The target was a WYL domain-containing protein from Alphaproteobacteria, possibly a single domain of a longer chain.

Target sequence: MPSVTFEAFRQAIVSKKQIVCTYHGLIREVCPHTLGYNQAGGEQALVFQFAGQSSKGLPPGGEWRCLDLSQVNSVSARDGQWHTAPNHSLPQTCVARVTAEVSH

The starting design was a minibinder of 92 residues: GRKMIIFPVRLMRGITYRQERAVIRAQRRFLKREMKRAGIKVFSLVRYVEEEGGRQVVYWVIVVRRRDERKLRRIIRRAKRASRREMRRVRQ

The predicted pose of the binder on its target:
């Protein structure tokens, strides 16, 4: 049975909403693109972080992150501009079994 | 305005993840090709999978202009037929 966090990410993907959450103690503002499971069966999401905190600073325009959803807290969804980047910069190693995905 | 259209495609029982991925890829290709040919502006194309009654069900979520809804629904009916053909092919 998927976690509450997993369902929140799924709903956000379906509606193309932004997510604000805490991950590794830092507040992240992200656009979730792919949701599913890693090889070990852990809940994972590939997100594009366009704002919020980063331990080494966030590059201009944002950065792709692979989130272990068991380490994600304080999830809220909101309307906003959809942020993304070219797909060629991403391997499919984050999410091995896809449950939900934004296509483009 | 815009219209959000959600539709399911039920996959066959006992499908492997590799076969599931192949069928979904074919569905995506068909949808994109036919919407482009029909001149439909696509604002969002999203998919998610749920298990229902021991079968995987793929839900497609497509946002288009309201005036394109009828054209899109005709494409969807054809996509469902094409998906059944693809499922038979991947089982061979």
């Amino acid at each position: 049975m998927p976690s509450v966090t997993f369902e929140a990410f799924r709903q956000a993907i379906v509606s193309k909403k932004q997510i604000v959450c805490t991950y590794h103690g830092l507040i992240r503002e992200v656009c979730p693109h792919t949701l599913g499971y890693n090889q070990a069966g852990g809940e994972q999401a590939l997100v594009f972080q366009f704002a919020g905190q980063s331990s080494k600073g966030l590059p201009p325009g944002g950065e792709w992150r692979c989130l272990d959803l068991s380490q994600v807290n304080s999830v809220s969804a909101r309307d906003g501009q959809w942020h993304t980047a070219p797909n060629h910069s991403l391997p499919q190693t984050c999410v091995a079994r896809v449950t939900a995905e934004v296509s483009h | 305005g815009r219209k959000m259209i959600i539709f399911p495609v039920r996959l066959m029982r006992g499908i492997t993840y590799r076969q599931e991925r192949a069928v979904i890829r074919a569905q995506r290709r068909f949808l994109k090709r036919e919407m482009k040919r029909a001149g439909i502006k696509v604002f969002s194309l999203v998919r998610y999978v749920e298990e229902e009654g021991g079968r995987q069900v793929v839900y497609w979520v497509i946002v288009v202009r309201r005036r394109d809804e009828r054209k899109l629904r005709r494409i969807i009916r054809r996509a469902k037929r094409a998906s059944r053909r693809e499922m038979r092919r991947v089982r061979q």

The site on the target comprised a strand from V98 to V102, the helical residues R10, I13 and V14, and the loop residues K16, A96, R97 and S103. The binder's second strand lay alongside the target strand, with L45, R47 and V49 making backbone hydrogen bonds to S103, E101 and T99, respectively. All structures and changes in binding described here were computed, not measured. Each step mutated the current lead, the best design up to that point, beginning with the starting design.

## Step 1: position 46

Mutating V to A at position 46 was predicted to leave the current lead much the better binder. In the binder's second strand, V46 had rested against the target's I13 and V102, whereas alanine only grazed them. Binder Y48 gained contact with R10, but in this background that apparently did not offset the lost hydrophobic packing.

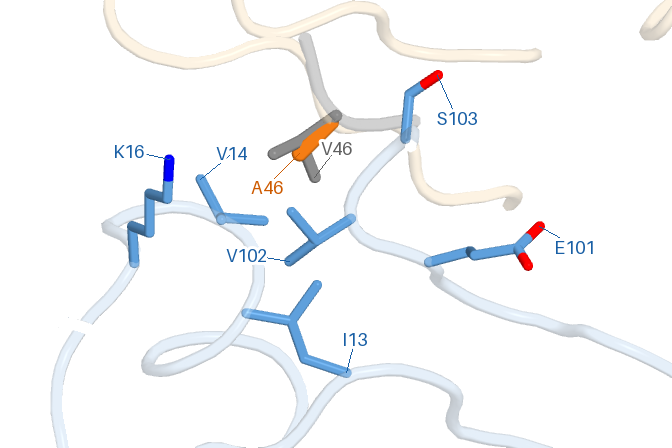
V to A at position 46, with the old side chain in gray, the new one in orange and target residues, including I13 and V102, in blue. The close-ups each come from a single predicted structure, whose polar contacts are dashed; only those that persist from model to model count as bonds in the text.

## Step 2: position 45

For L to Y at position 45, the predicted change in binding was a large decrease. L45 had lain against the target's S103 and shared backbone hydrogen bonding with it. The variant could not be placed reliably on the target, so a poor fit of the aromatic ring was only an inference.

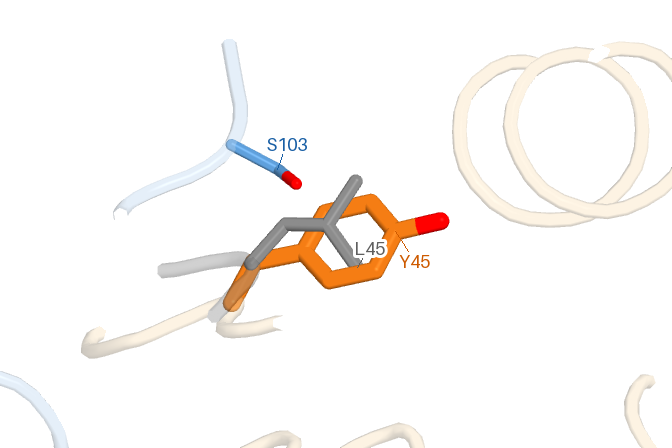
L to Y at position 45, beside target S103.

## Step 3: position 43

The computed outcome of F to L at position 43 was a large loss in target engagement. Both side chains, in the binder's second strand, made only glancing contact with the target's K16, so the contacts did not explain the result.

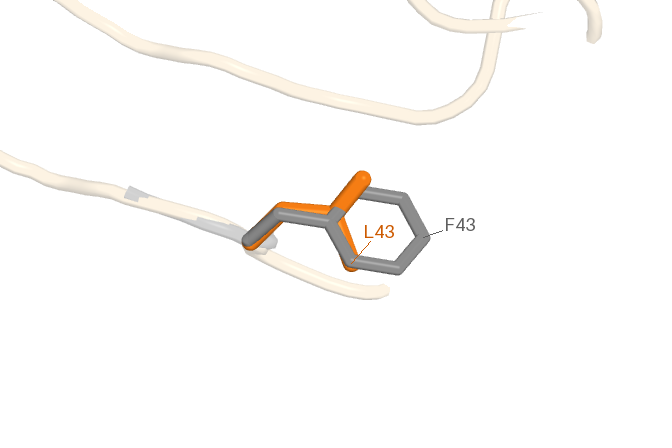
F to L at position 43, with no target residue close enough to be drawn.

## Step 4: position 47

The variant with R to K at position 47 was predicted to bind far more weakly than the current lead. R47 had formed a salt bridge with the target's E101 as well as pairing with its backbone. Lysine gave no dependable model of the complex, suggesting that positive charge alone was insufficient here.

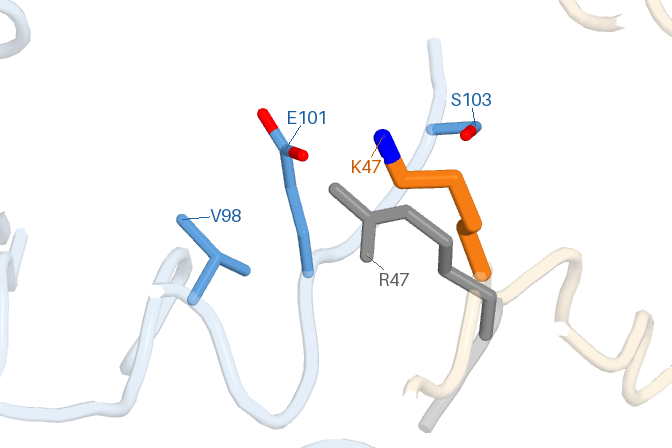
R to K at position 47, near target V98, E101 and S103.

## Step 5: position 28

With R to K at position 28, modelled binding was much weaker than for the current lead. R28, in the binder's first helix, had only brushed the target's S103 and H104, and the variant's placement was uncertain. Such light contacts offered little explanation for so large a loss.

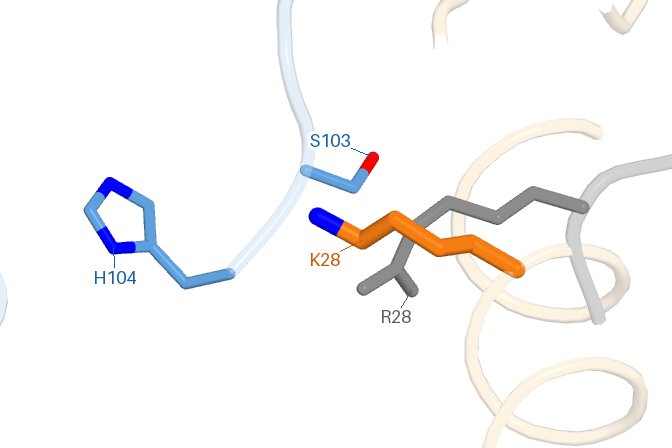
R to K at position 28, near target S103 and H104.

## Step 6: position 49

The binder carrying V to Y at position 49 was a much weaker predicted hit than the current lead. V49 had paired with the backbone of the target's T99, and no reliable arrangement emerged for the variant. Valine branches close to the backbone and favors strands, so it may have supported this pairing better.

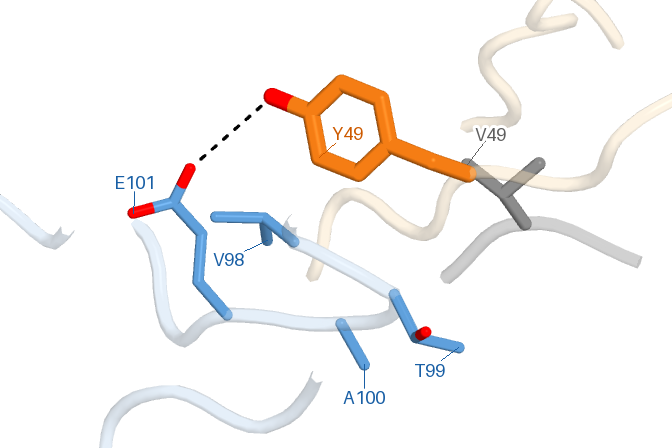
V to Y at position 49, beside the target strand from V98 to E101.

## Step 7: position 17

Changing Y to Q at position 17 was expected to leave the current lead far ahead as a binder. From the first helix, Y17 had leaned on the target's R97 and hydrogen-bonded to the backbone of V98. The variant could not be positioned with confidence; flexible glutamine probably could not replace a flat ring bearing a well-placed hydroxyl.

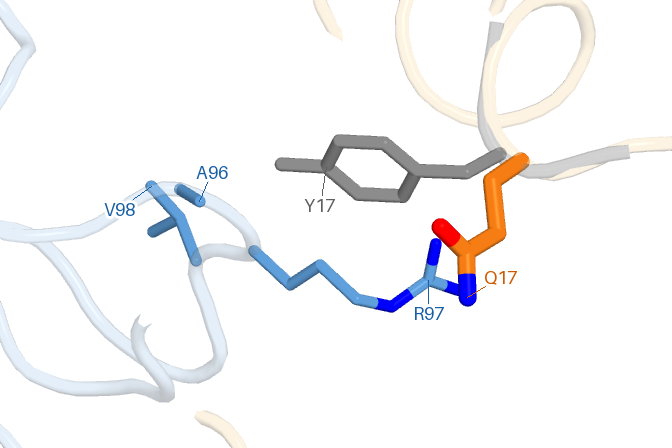
Y to Q at position 17, laid onto the earlier design's pose, with target A96, R97 and V98.

## Step 8: position 44

For S to N at position 44, computed binding fell steeply. S44, in the second strand, had scarcely reached the target's K16. Asparagine settled against K16 and hydrogen-bonded to the backbone of I13 and V14. These added contacts left the loss unexplained and showed that a richer interface need not be favored.

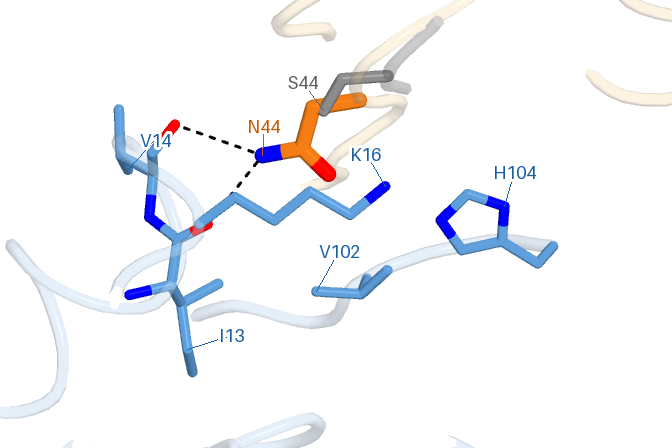
S to N at position 44, near target I13, V14 and K16.

## Step 9: position 44

The outcome of S to A at position 44 was a large predicted loss of engagement, and the variant had no well-defined placement. Since both a larger and a smaller residue had fared badly, serine's particular size and hydroxyl may have mattered, although its faint contact with the target's K16 did not reveal how.

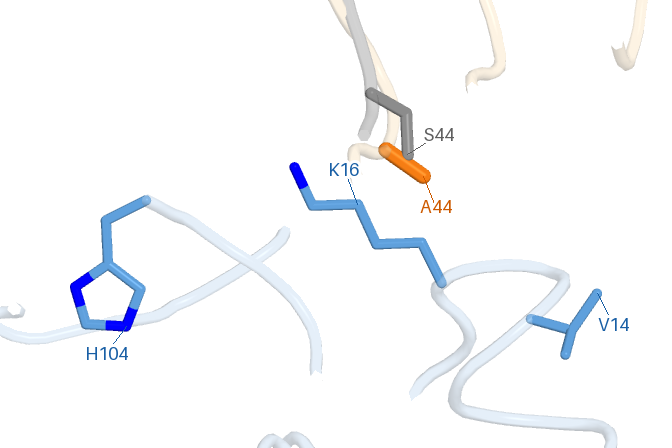
S to A at position 44, near target V14, K16 and H104.

## Step 10: position 35

The variant with M to F at position 35 was a stronger predicted binder and became the current lead. Neither residue at this first-helix position was in sustained contact with the target, yet binder V42 and L45 gained backbone hydrogen bonds to the target's H104. The effect was presumably indirect, perhaps through altered packing within the binder.

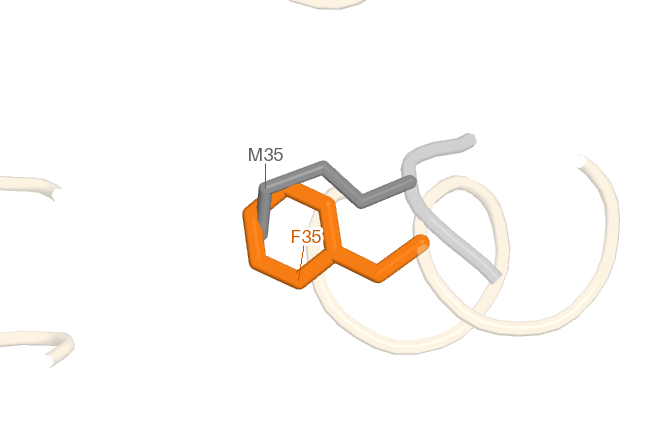
M to F at position 35, with no target residue close enough to be drawn.

## Step 11: position 49

With V to L at position 49, predicted binding was far weaker than for the current lead. No trustworthy model showed whether the backbone pairing with the target's T99 survived. Leucine preserved hydrophobicity but, like tyrosine, was larger than valine and lacked its branching next to the backbone, which suggested that shape mattered.

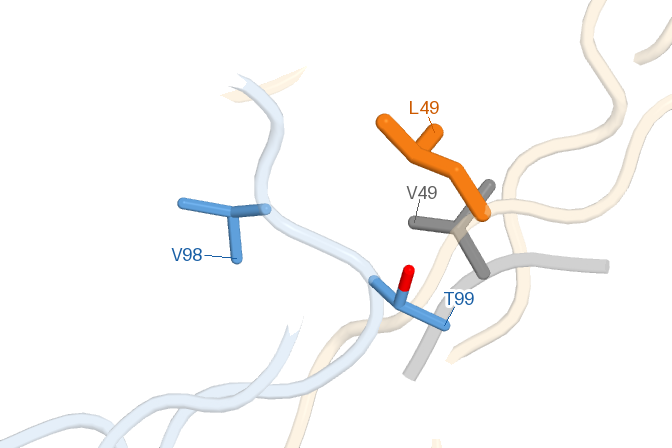
V to L at position 49, beside target V98 and T99.

## Step 12: position 45

The binder with L to F at position 45 was a far weaker hit in the prediction. Phenylalanine kept leucine's contacts with the target's S103, but the bonds from binder positions 42 and 45 to H104 vanished, as did Y17's hold on R97 and V98. New contacts from binder K32 to H104 and S44 to V14 did not compensate. Taken with the tyrosine result, this suggested that a ring here disturbed the binder's seating.

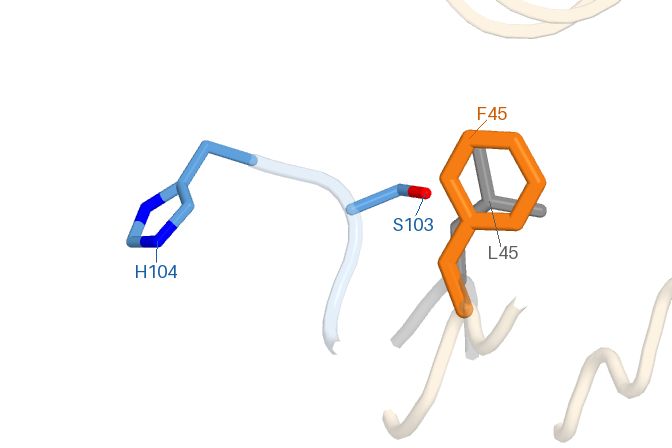
L to F at position 45, beside target S103 and H104.

## Step 13: position 48

Mutating Y to G at position 48 left the current lead much the better binder in the computation. Y48 had extended from the second strand to cover the target's V14 and A100, and the variant could not be placed reliably. Glycine removed that hydrophobic cover and probably loosened the strand as well.

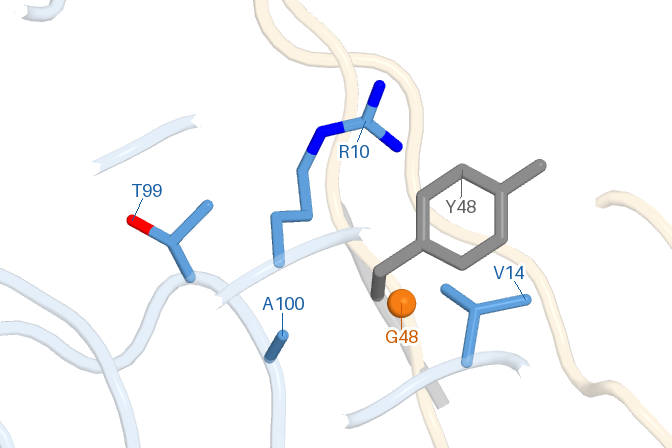
Y to G at position 48, laid onto the earlier design's pose, with target R10, V14, T99 and A100.

## Step 14: position 47

For R to Y at position 47, the predicted change in binding was an increase, and the mutation joined F35 in the current lead. Tyrosine kept the backbone pairing and packing with the target's E101, exchanging the salt bridge for a hydrogen bond. Binder R21 and R28 now formed salt bridges with E101, and Y48 reached R10, although the bonds to H104 were lost. A neutral ring may have freed E101 for the helix arginines, which lysine would not have done.

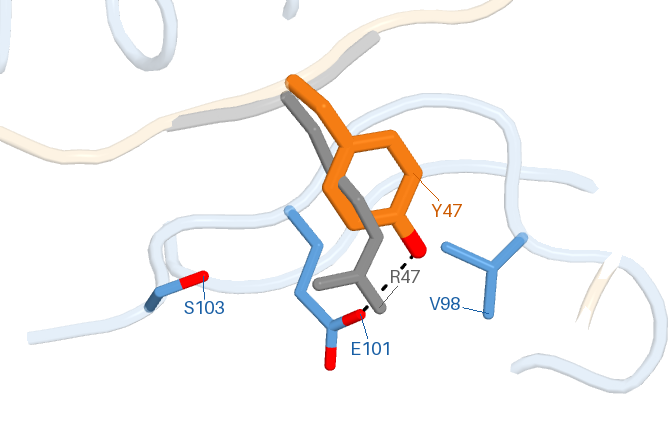
R to Y at position 47, near target V98, E101 and S103.

## Step 15: position 17

The modelled outcome of Y to F at position 17 was a loss of engagement. The ring still lay against the target's R97, but without a hydroxyl it could not bond to the backbone of V98. Binder R21 also lost its salt bridge with E101, while Y47 gained contact with V98. Together with the larger loss for glutamine, this suggested that both ring and hydroxyl contributed.

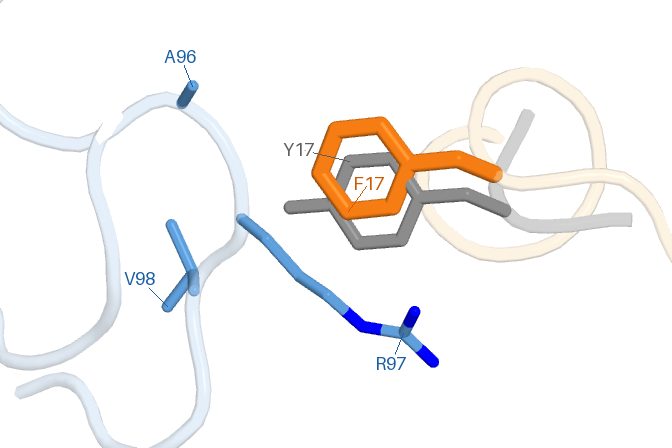
Y to F at position 17, near target A96, R97 and V98.

## Step 16: position 50

The variant with E to Q at position 50 was predicted to bind about as well as the current lead and was not retained. The salt bridge from this second-strand position to the target's R10 gave way to a marginal contact. It apparently contributed little, as is common for ion pairs that compete with water.

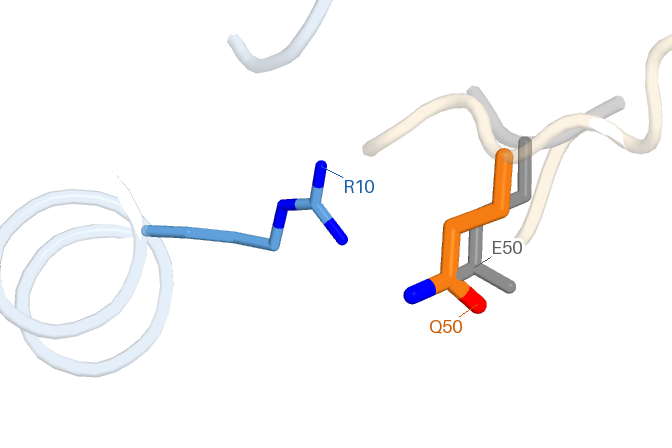
E to Q at position 50, beside target R10.

## Step 17: position 46

With V to A at position 46, now alongside F35 and Y47, predicted binding was stronger, and this variant became the current lead. Alanine gave up packing against the target's I13 but kept V102, and binder S44 came to rest on K16. The same mutation had been strongly disfavored in step 1. The intervening mutations may have reseated the strand so that a smaller residue fitted better, though neither was tested alone with alanine.

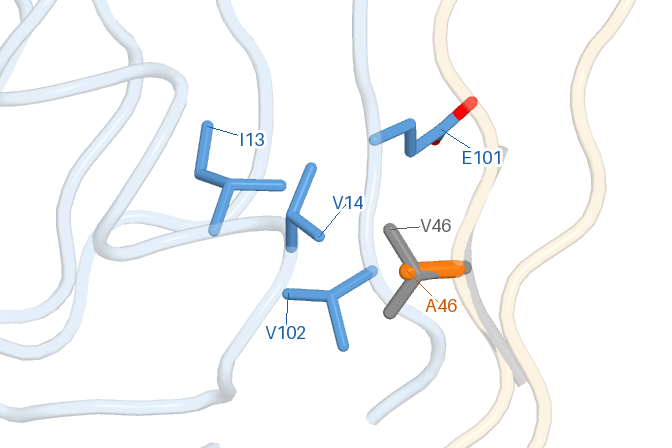
V to A at position 46, near target I13, V14, E101 and V102.

## Step 18: position 46

The binder with A to Y at position 46 was a much weaker predicted hit than the current lead. Alanine had sat against the target's V102, whereas tyrosine yielded no dependable complex. A space that had accommodated valine or alanine, depending on background, was probably too tight for a ring.

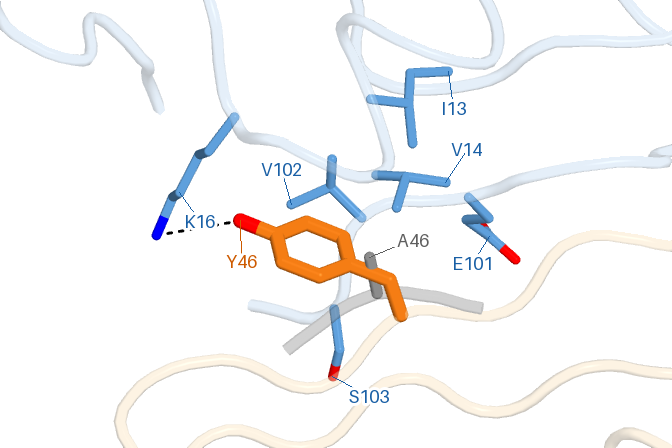
A to Y at position 46, near target I13, V14 and V102.

## Step 19: position 47

Changing Y to F at position 47 was predicted to roughly match the current lead, which was kept. Phenylalanine preserved backbone pairing and packing with the target's E101 and added contact with V98. The side-chain hydrogen bond to E101 disappeared, as did binder R21's salt bridge. The ring therefore seemed to matter more here than the hydroxyl.

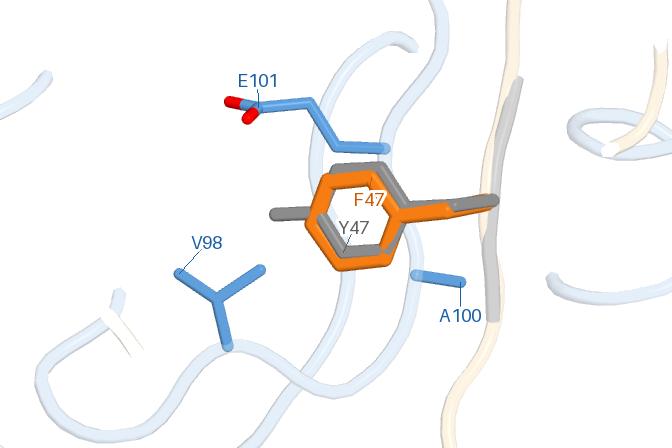
Y to F at position 47, beside target V98, A100 and E101.

## The final design and the target's preferences

The best design overall came from step 17 and carried M to F at position 35, R to Y at position 47 and V to A at position 46. Its predicted binding was far stronger than that of the starting design, and its interface was modelled with confidence.

Final sequence: GRKMIIFPVRLMRGITYRQERAVIRAQRRFLKREFKRAGIKVFSLAYYVEEEGGRQVVYWVIVVRRRDERKLRRIIRRAKRASRREMRRVRQ

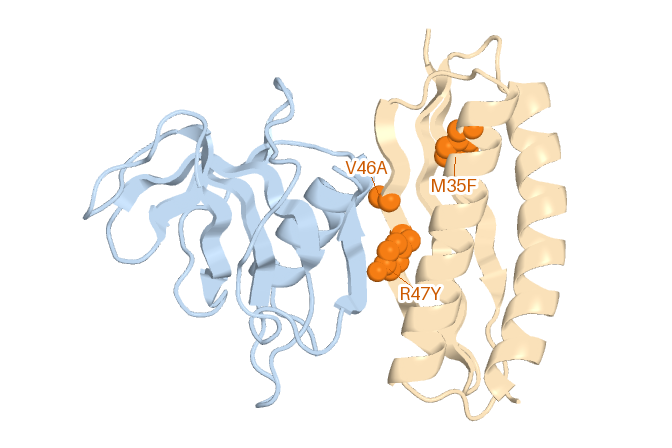
The whole final complex, with the target in pale blue, the binder in pale orange and the side chains that differ from the start as orange spheres.

The predictions favored a binder strand paired through positions 45, 47 and 49 with the target's S103, E101 and T99. Along it, they favored leucine at 45, an aromatic ring at 47, valine at 49, and tyrosine at 48 to cover the target's R10, V14 and A100. Position 46, facing V102, suited a small hydrophobic residue, with alanine preferred once F35 and Y47 were present. In the binder's helix, the preferred residues were tyrosine at 17 against the target's R97 and V98, arginine at 28, which joined R21 in engaging E101, and phenylalanine at 35, away from the interface.

The predictions disfavored rings at binder positions 45, 46 and 49, leucine at 49, glycine at 48, lysine at 28 or 47, and loss of the ring or hydroxyl at 17. F43 and S44 were best left alone despite their light initial contacts, whereas the charge at 50 and the hydroxyl at 47 each appeared dispensable.